Scientist: The surface this antibody Fv covers is a largely helical patch, mixing charged and nonpolar side chains, on a DUF2249 domain-containing protein from Betaproteobacteria.

The target sequence is: MRVIDARGLEPPEPFERVMEALSVMEPEGQVLLILNREPFPLYRVLRVNGYRHETKAFPDGRFEIVISQGTG

The starting Fv is: VH: QVQLVQSGAEVKKPGASVKVSCKASGYNLKGVFINWVRQAPRQGLEWMGMIALKLVYERYAQKFKDRVTMTRDTSTSTVYMELSSLRSEDTAVYYCARITYSREPEGLDYWGQGTLVTVSS VL: DIVMTQTPLSLSVTPGQPASISCRSSESLLKSDGDSSLYWYLHKPGQPPQLLIYLASNRASGVPDRFSGSGSGTDFTLKISRVEAEDVGVYYCMQNLKYSYTFGGGTKVEIK

How do they meet?

Colleague: The structures are computed, and so is every verdict on whether an edit strengthens, weakens or maintains binding; nothing is measured. H: and L: mark the heavy and light chains, target residues have no prefix, and numbering is sequential along each chain.

In CDR-H2, H:Y57 hydrogen-bonds to E16 and H:R59 forms a salt bridge with it, while H:L55 and H:V56 sit around N49. H:F33, H:Y101 and L:Y99 gather around E20.

Scientist: What does H:F33V + H:R59K do?

Colleague: It is predicted to be harmful. H:F33 lies against M19, E20 and S23, and H:R59 rests on P12 while pairing with E16. The variant cannot be placed reliably. Valine's shorter reach or lysine's more limited hydrogen bonding could be responsible.

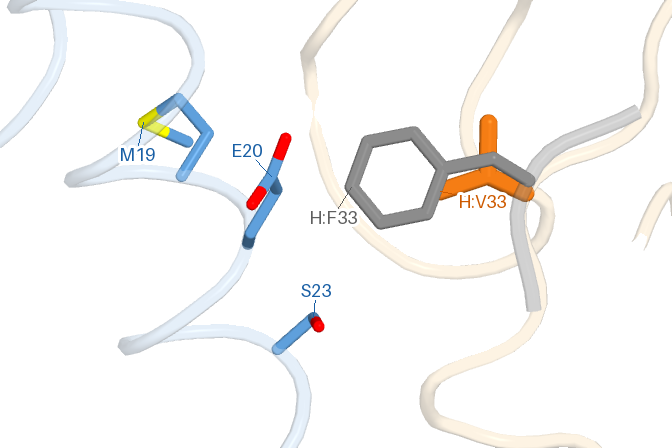
H:F33V is overlaid on the earlier pose near M19, E20 and S23, with the old side chain gray, the new one orange and target residues blue. Only one of the repeated predictions is pictured each time, with dashes for its possible hydrogen bonds; the text goes by what most predictions agree on, which may be fewer bonds.

Scientist: And H:V56N + H:Y57W + L:Y99H?

Colleague: The prediction is that this is harmful. Originally H:V56 touches V48, and the tyrosines donate hydrogen bonds to E16 and E20. No dependable pose emerges, but asparagine may suit nonpolar V48 poorly, and the new rings put their donors elsewhere.

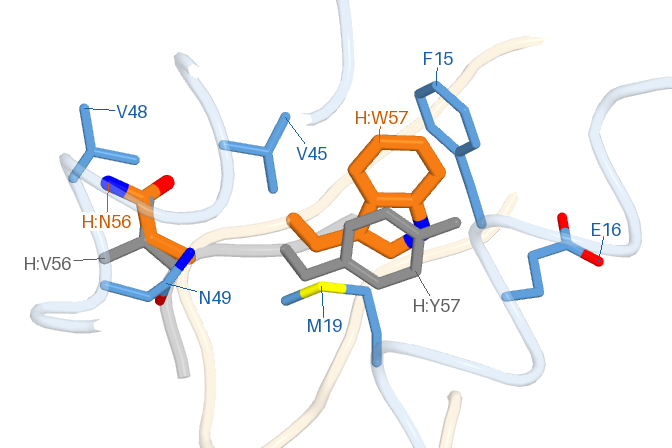
H:Y57W and H:V56N are shown with E16, M19, V48 and N49.

Scientist: What about H:Y57M + H:S102Y?

Colleague: That pair is predicted to be very harmful. Methionine lacks the hydroxyl that H:Y57 offers E16, while tyrosine adds bulk where H:S102 has no stable contact. Either might matter, and the new geometry is uncertain.

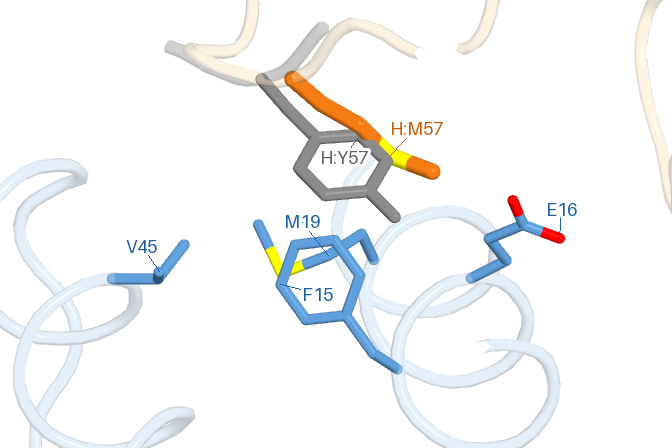
H:Y57M appears beside F15, E16, M19 and V45.

Scientist: How does H:N28T + H:Y101G + L:Y99S fare?

Colleague: It comes out as harmful in the predictions. H:Y101 leans on E20, which glycine only grazes. L:Y99 spans E13, E16, R17 and E20, whereas serine just brushes P12. Neither H:N28 nor its replacement engages the target, so lost aromatic coverage is the likelier cause.

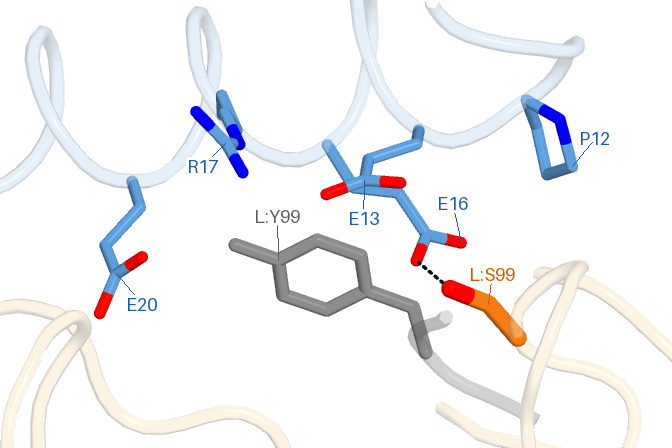
L:Y99S is drawn with P12, E13, E16, R17 and E20.

Scientist: Take H:G31S + H:F33V + H:L55K + H:Y57L.

Colleague: This is predicted to be strongly harmful. At the start, H:G31 makes a backbone hydrogen bond with S23, and H:L55 nestles against S23, N49 and Y51. The edits put a charge in that niche and remove both rings lying on M19. Without a trustworthy pose, the blame cannot be divided.

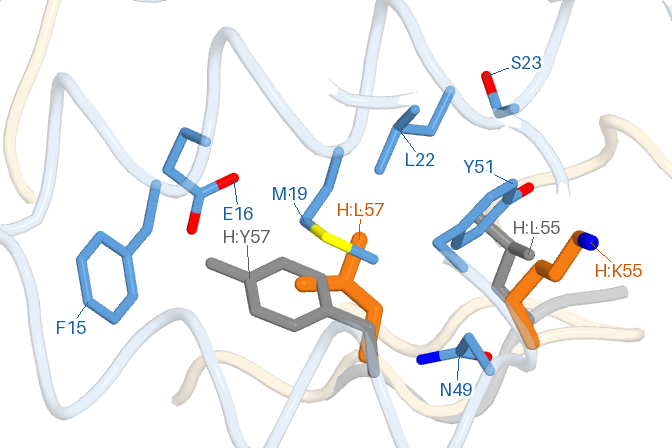
H:L55K and H:Y57L are overlaid on the earlier pose near E16, M19, S23 and Y51.

Scientist: And H:L55F + H:Y57F?

Colleague: Very harmful too, by prediction, with no clear placement. H:Y57F keeps the ring but removes the hydroxyl that bonds to E16, and H:L55F may be too bulky beside N49 and Y51.

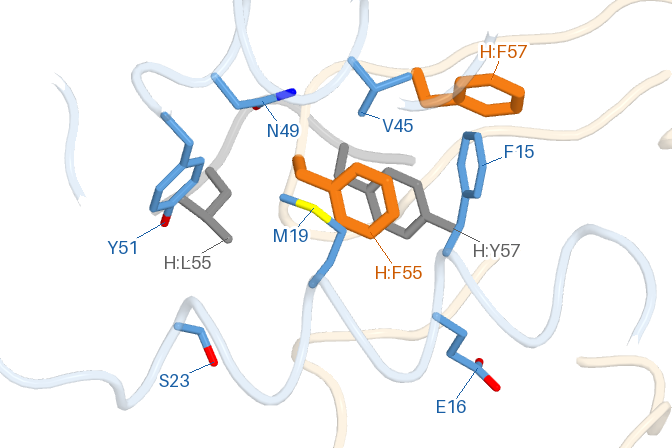
H:L55F and H:Y57F appear with E16, M19, N49 and Y51.

Scientist: What happens with H:G31Y + H:L55N + H:Y101N + L:Y99E?

Colleague: The predicted effect is harmful. The Fv docks differently, and these positions leave their partners around E20 and S23. H:Y31 hydrogen-bonds to E38, H:N101 bonds to the backbone of F58 and R62, and H:N55 has no lasting contact. L:E99 pairs with R62 but lies near the like-charged D60. These contacts apparently do not make up for the old ones.

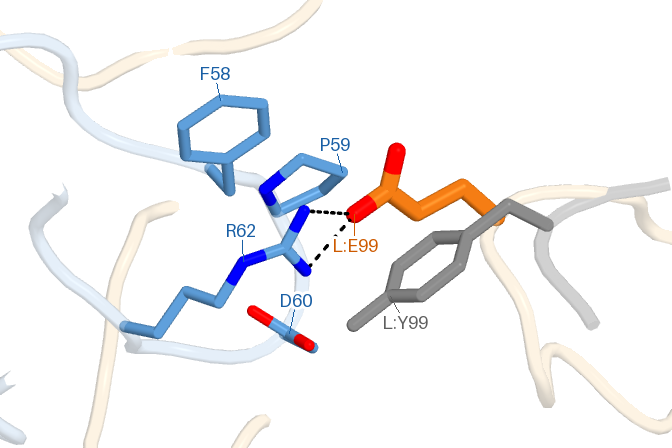
L:Y99E is shown near P59, D60 and R62, with the old binder overlaid on the new pose.

Scientist: How about H:M50G + H:V56L + H:R59W + L:L97I?

Colleague: That variant is predicted to be harmful. H:L56 preserves valine's contact with V48 and its backbone bond to N49. H:W59, however, lies on E16 without a salt bridge, and the faint touches of H:M50 on E16 and L:L97 on E13 disappear. The missing charge pair is a plausible cause.

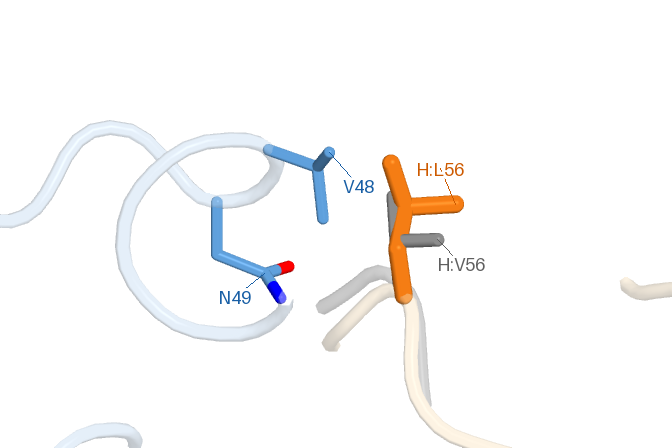
H:V56L sits beside V48 and N49.

Scientist: And H:L55Q + H:Y57N + H:R59K + L:Y99K?

Colleague: Together they are expected to be very harmful. Polar side chains replace the leucine against Y51 and the tyrosines over E16, and the pose is unresolved. Extra positive charge near glutamates seems not to compensate for the lost packing.

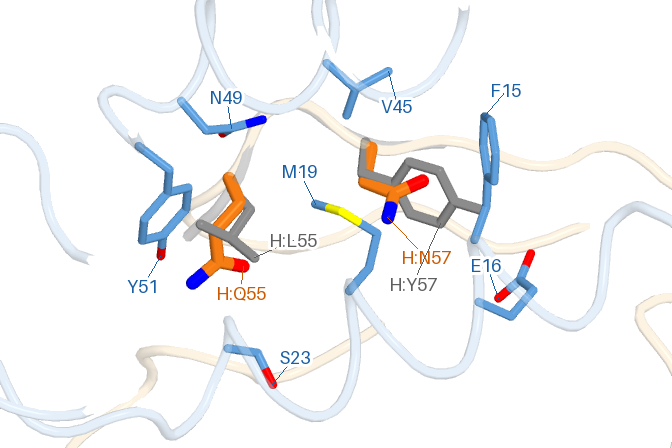
H:L55Q and H:Y57N are overlaid on the earlier pose near E16, M19, N49 and Y51.

Scientist: What comes of H:K30T + H:F33V + H:Y101H?

Colleague: A strongly harmful result is predicted. The original residues cover M19, E20, S23 and V24 along one helix. Each replacement is smaller and might fall short, though no reliable structure confirms that.

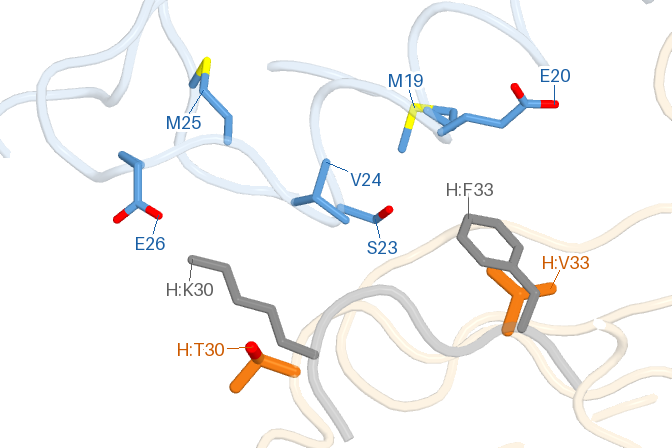
H:F33V and H:K30T are overlaid on the earlier pose near M19, E20, S23 and V24.

Scientist: Consider H:Y101L + H:S102D + L:K98D.

Colleague: This is also predicted to be very harmful. It removes the ring on E20 and reverses the charge of L:K98, which skims P12. The placement is uncertain, but the added aspartates may be repelled by this glutamate-rich surface.

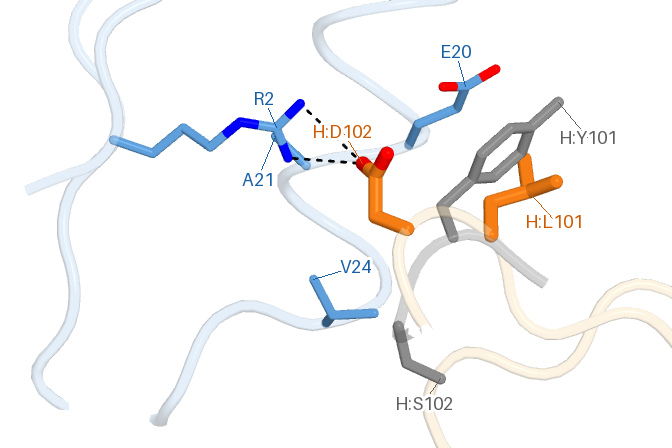
H:Y101L and H:S102D are drawn with R2, E20, A21 and V24.

Scientist: What about H:Y101I + L:Y99F?

Colleague: It is predicted to be harmless, with no real gain, so the start remains the best design so far. H:I101 trades packing on E20 for a backbone hydrogen bond to it. L:F99 loses the hydroxyl bond to E20 and settles against P12 and E16. Neither tyrosine seems indispensable here.

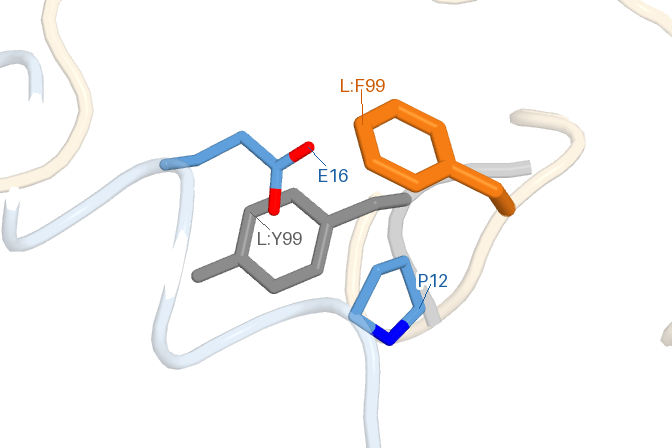
L:Y99F is shown near P12 and E16, with the old binder overlaid on the new pose.

Scientist: And H:R103Q + L:L97K?

Colleague: This pair is predicted to be helpful, and the variant becomes the best design so far. L:L97 only grazes E13, whereas L:K97 lies against E10. Lysine may suit that acidic neighbourhood, although no salt bridge appears. Neither H:R103 nor H:Q103 holds the target, and H:Y57 loses its packing on M19, so the contacts explain the gain only partly.

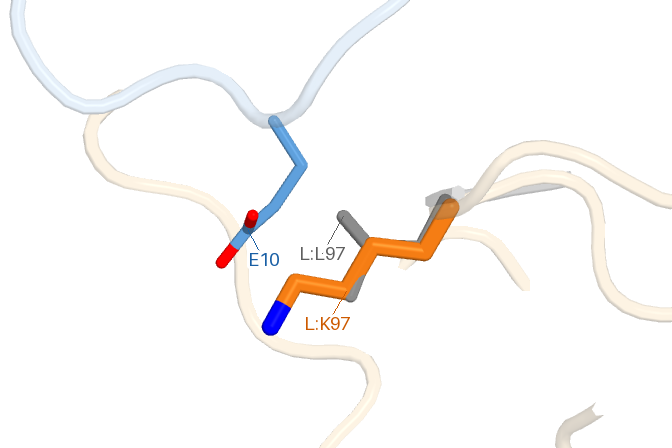
L:L97K is shown near E10, with the old binder overlaid on the new pose.

Scientist: From there, what does H:S102I + L:S32T + L:Y99F do?

Colleague: It is predicted to be very harmful. In the best design so far, H:S102 bonds to E20 through both backbone and side chain. Isoleucine keeps the backbone bond and touches R17, E20 and A21, but has no hydroxyl. L:T32 preserves serine's contacts with R7 and G8, and L:F99 rests on P12 and E16, where tyrosine now only brushes P11 and P12. Elsewhere, H:Y101 loses its hydrogen bond to E16. Poorer polar pairing may be the cost, even though H:Q103 gains bonds to E20.

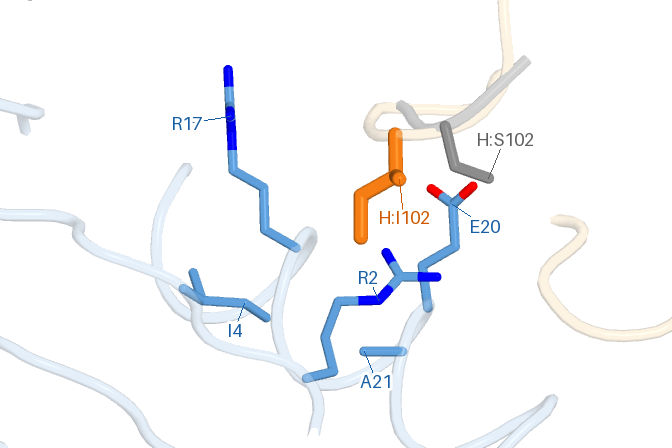
H:S102I appears with R17, E20 and A21.

Scientist: How does H:Y101R + H:S102R + H:E104Y fare?

Colleague: The predictions call it helpful, and all three edits join the best design so far. H:Y101 hydrogen-bonds to E16 and, by its backbone, to E20; in a shifted pose, H:R101 forms salt bridges with both. H:R102 exchanges serine's hydrogen bonds to E20 for a salt bridge, despite sitting near the positive R2 and R17. H:Y104, like the glutamate before it, has no steady contact, while H:K30 gains a salt bridge with E26. Better charge matching probably contributes, but no edit is isolated.

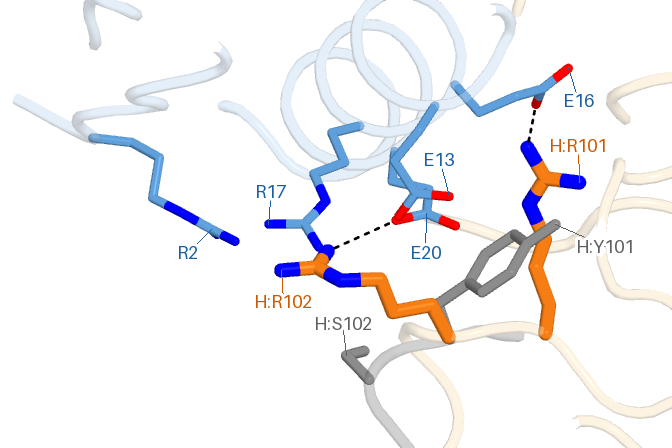
H:Y101R and H:S102R are shown near R2, E16, R17 and E20, with the old binder overlaid on the new pose.

Scientist: And H:L55F + H:V56L + H:Y57W + L:Y99F?

Colleague: That set is expected to be strongly harmful. As the pose shifts, H:F55 leaves leucine's niche by L22, S23, N49 and Y51 for F15, M19 and V45. H:L56 loses the backbone bond to N49, and H:W57 lies on P12 and F15 without bonding to E16. L:F99 meets P12 instead of E13 and E16. H:R59 also loses its salt bridge, though L:K31 gains one with E13. The larger side chains may push CDR-H2 out of register.

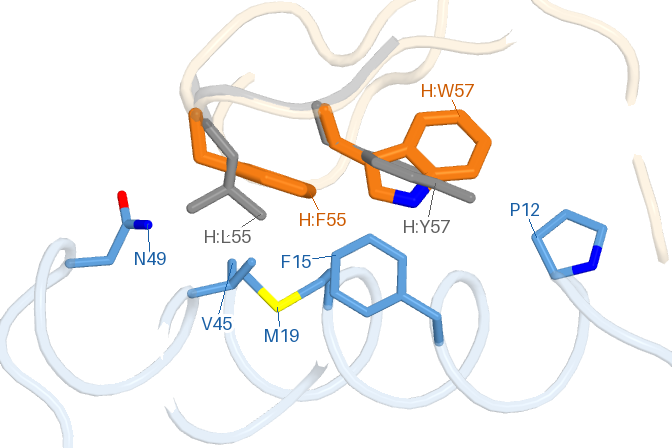
H:L55F and H:Y57W are shown near P12, F15, M19 and V45, with the old binder overlaid on the new pose.

Scientist: What about H:I99S + H:E106P + L:K97L + L:Y99E?

Colleague: These edits are predicted to be helpful and are kept. The restored L:L97 rests on E10, where lysine no longer has a stable contact. L:E99 only skims P11 and P12, giving up tyrosine's packing on E13 and E16. Neither heavy-chain position engages the target before or after. The pose shifts, bringing H:F33 and H:M50 onto E16 and H:R59 onto P12, while H:K30 parts from E26. Serine and proline might reshape CDR-H3, but the contacts give no clear explanation.

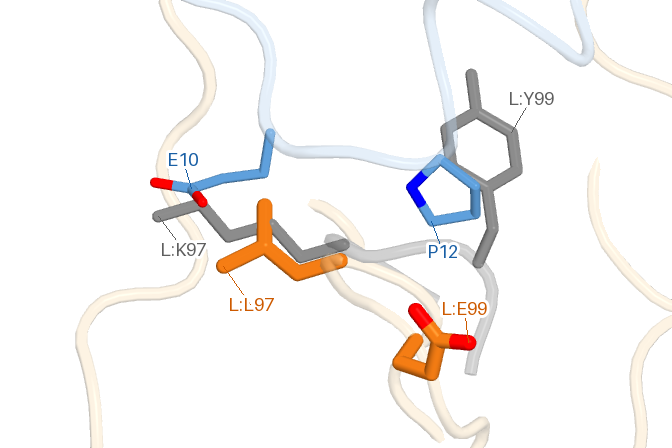
L:Y99E and L:K97L are shown near E10 and P12, with the old binder overlaid on the new pose.

Scientist: Which design is best overall?

Colleague: That last variant, whose predicted binding is far better than the start's, with a confidently modelled interface. It carries H:I99S + H:Y101R + H:S102R + H:R103Q + H:E104Y + H:E106P + L:Y99E.

Its sequence is: VH: QVQLVQSGAEVKKPGASVKVSCKASGYNLKGVFINWVRQAPRQGLEWMGMIALKLVYERYAQKFKDRVTMTRDTSTSTVYMELSSLRSEDTAVYYCARSTRRQYPPGLDYWGQGTLVTVSS VL: DIVMTQTPLSLSVTPGQPASISCRSSESLLKSDGDSSLYWYLHKPGQPPQLLIYLASNRASGVPDRFSGSGSGTDFTLKISRVEAEDVGVYYCMQNLKESYTFGGGTKVEIK

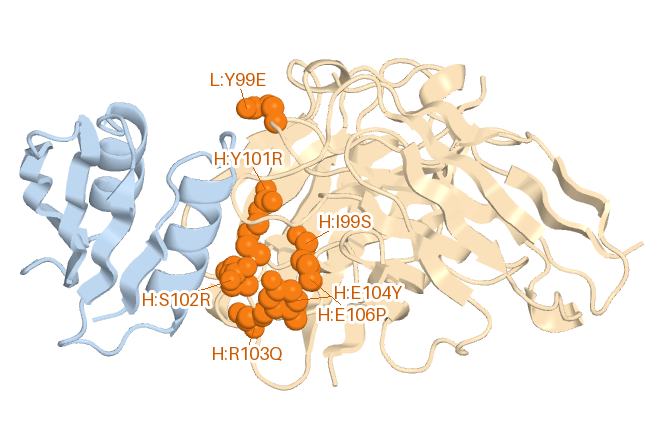
The whole final complex shows the target in pale blue, the binder in pale orange and side chains differing from the start as orange spheres.

Scientist: So what does this target want from a binder?

Colleague: The predictions favor hydrogen-bond donors and well-placed positive charges along E13, E16 and E20. E16 is central, met by H:Y57's hydroxyl and by H:R59 and H:R101, with H:F33 and H:M50 packed against it. H:R101 also pairs with E13, and both it and H:R102 make backbone bonds to E20. Around V48 and N49, the modest aliphatic side chains of H:L55 and H:V56 are favored. On the light chain, L:K31 pairs with E13, L:D33 pairs with R17, L:S32 bonds to the backbone of R7, and L:L97 and L:K98 cover E10.

They disfavor variants that replace H:Y57 or H:R59, shrink H:F33, make H:L55 aromatic or polar, or put aspartate or isoleucine in place of H:S102. L:Y99 can be replaced in some settings. Because every variant combines edits, these preferences are inferred from groups of changes.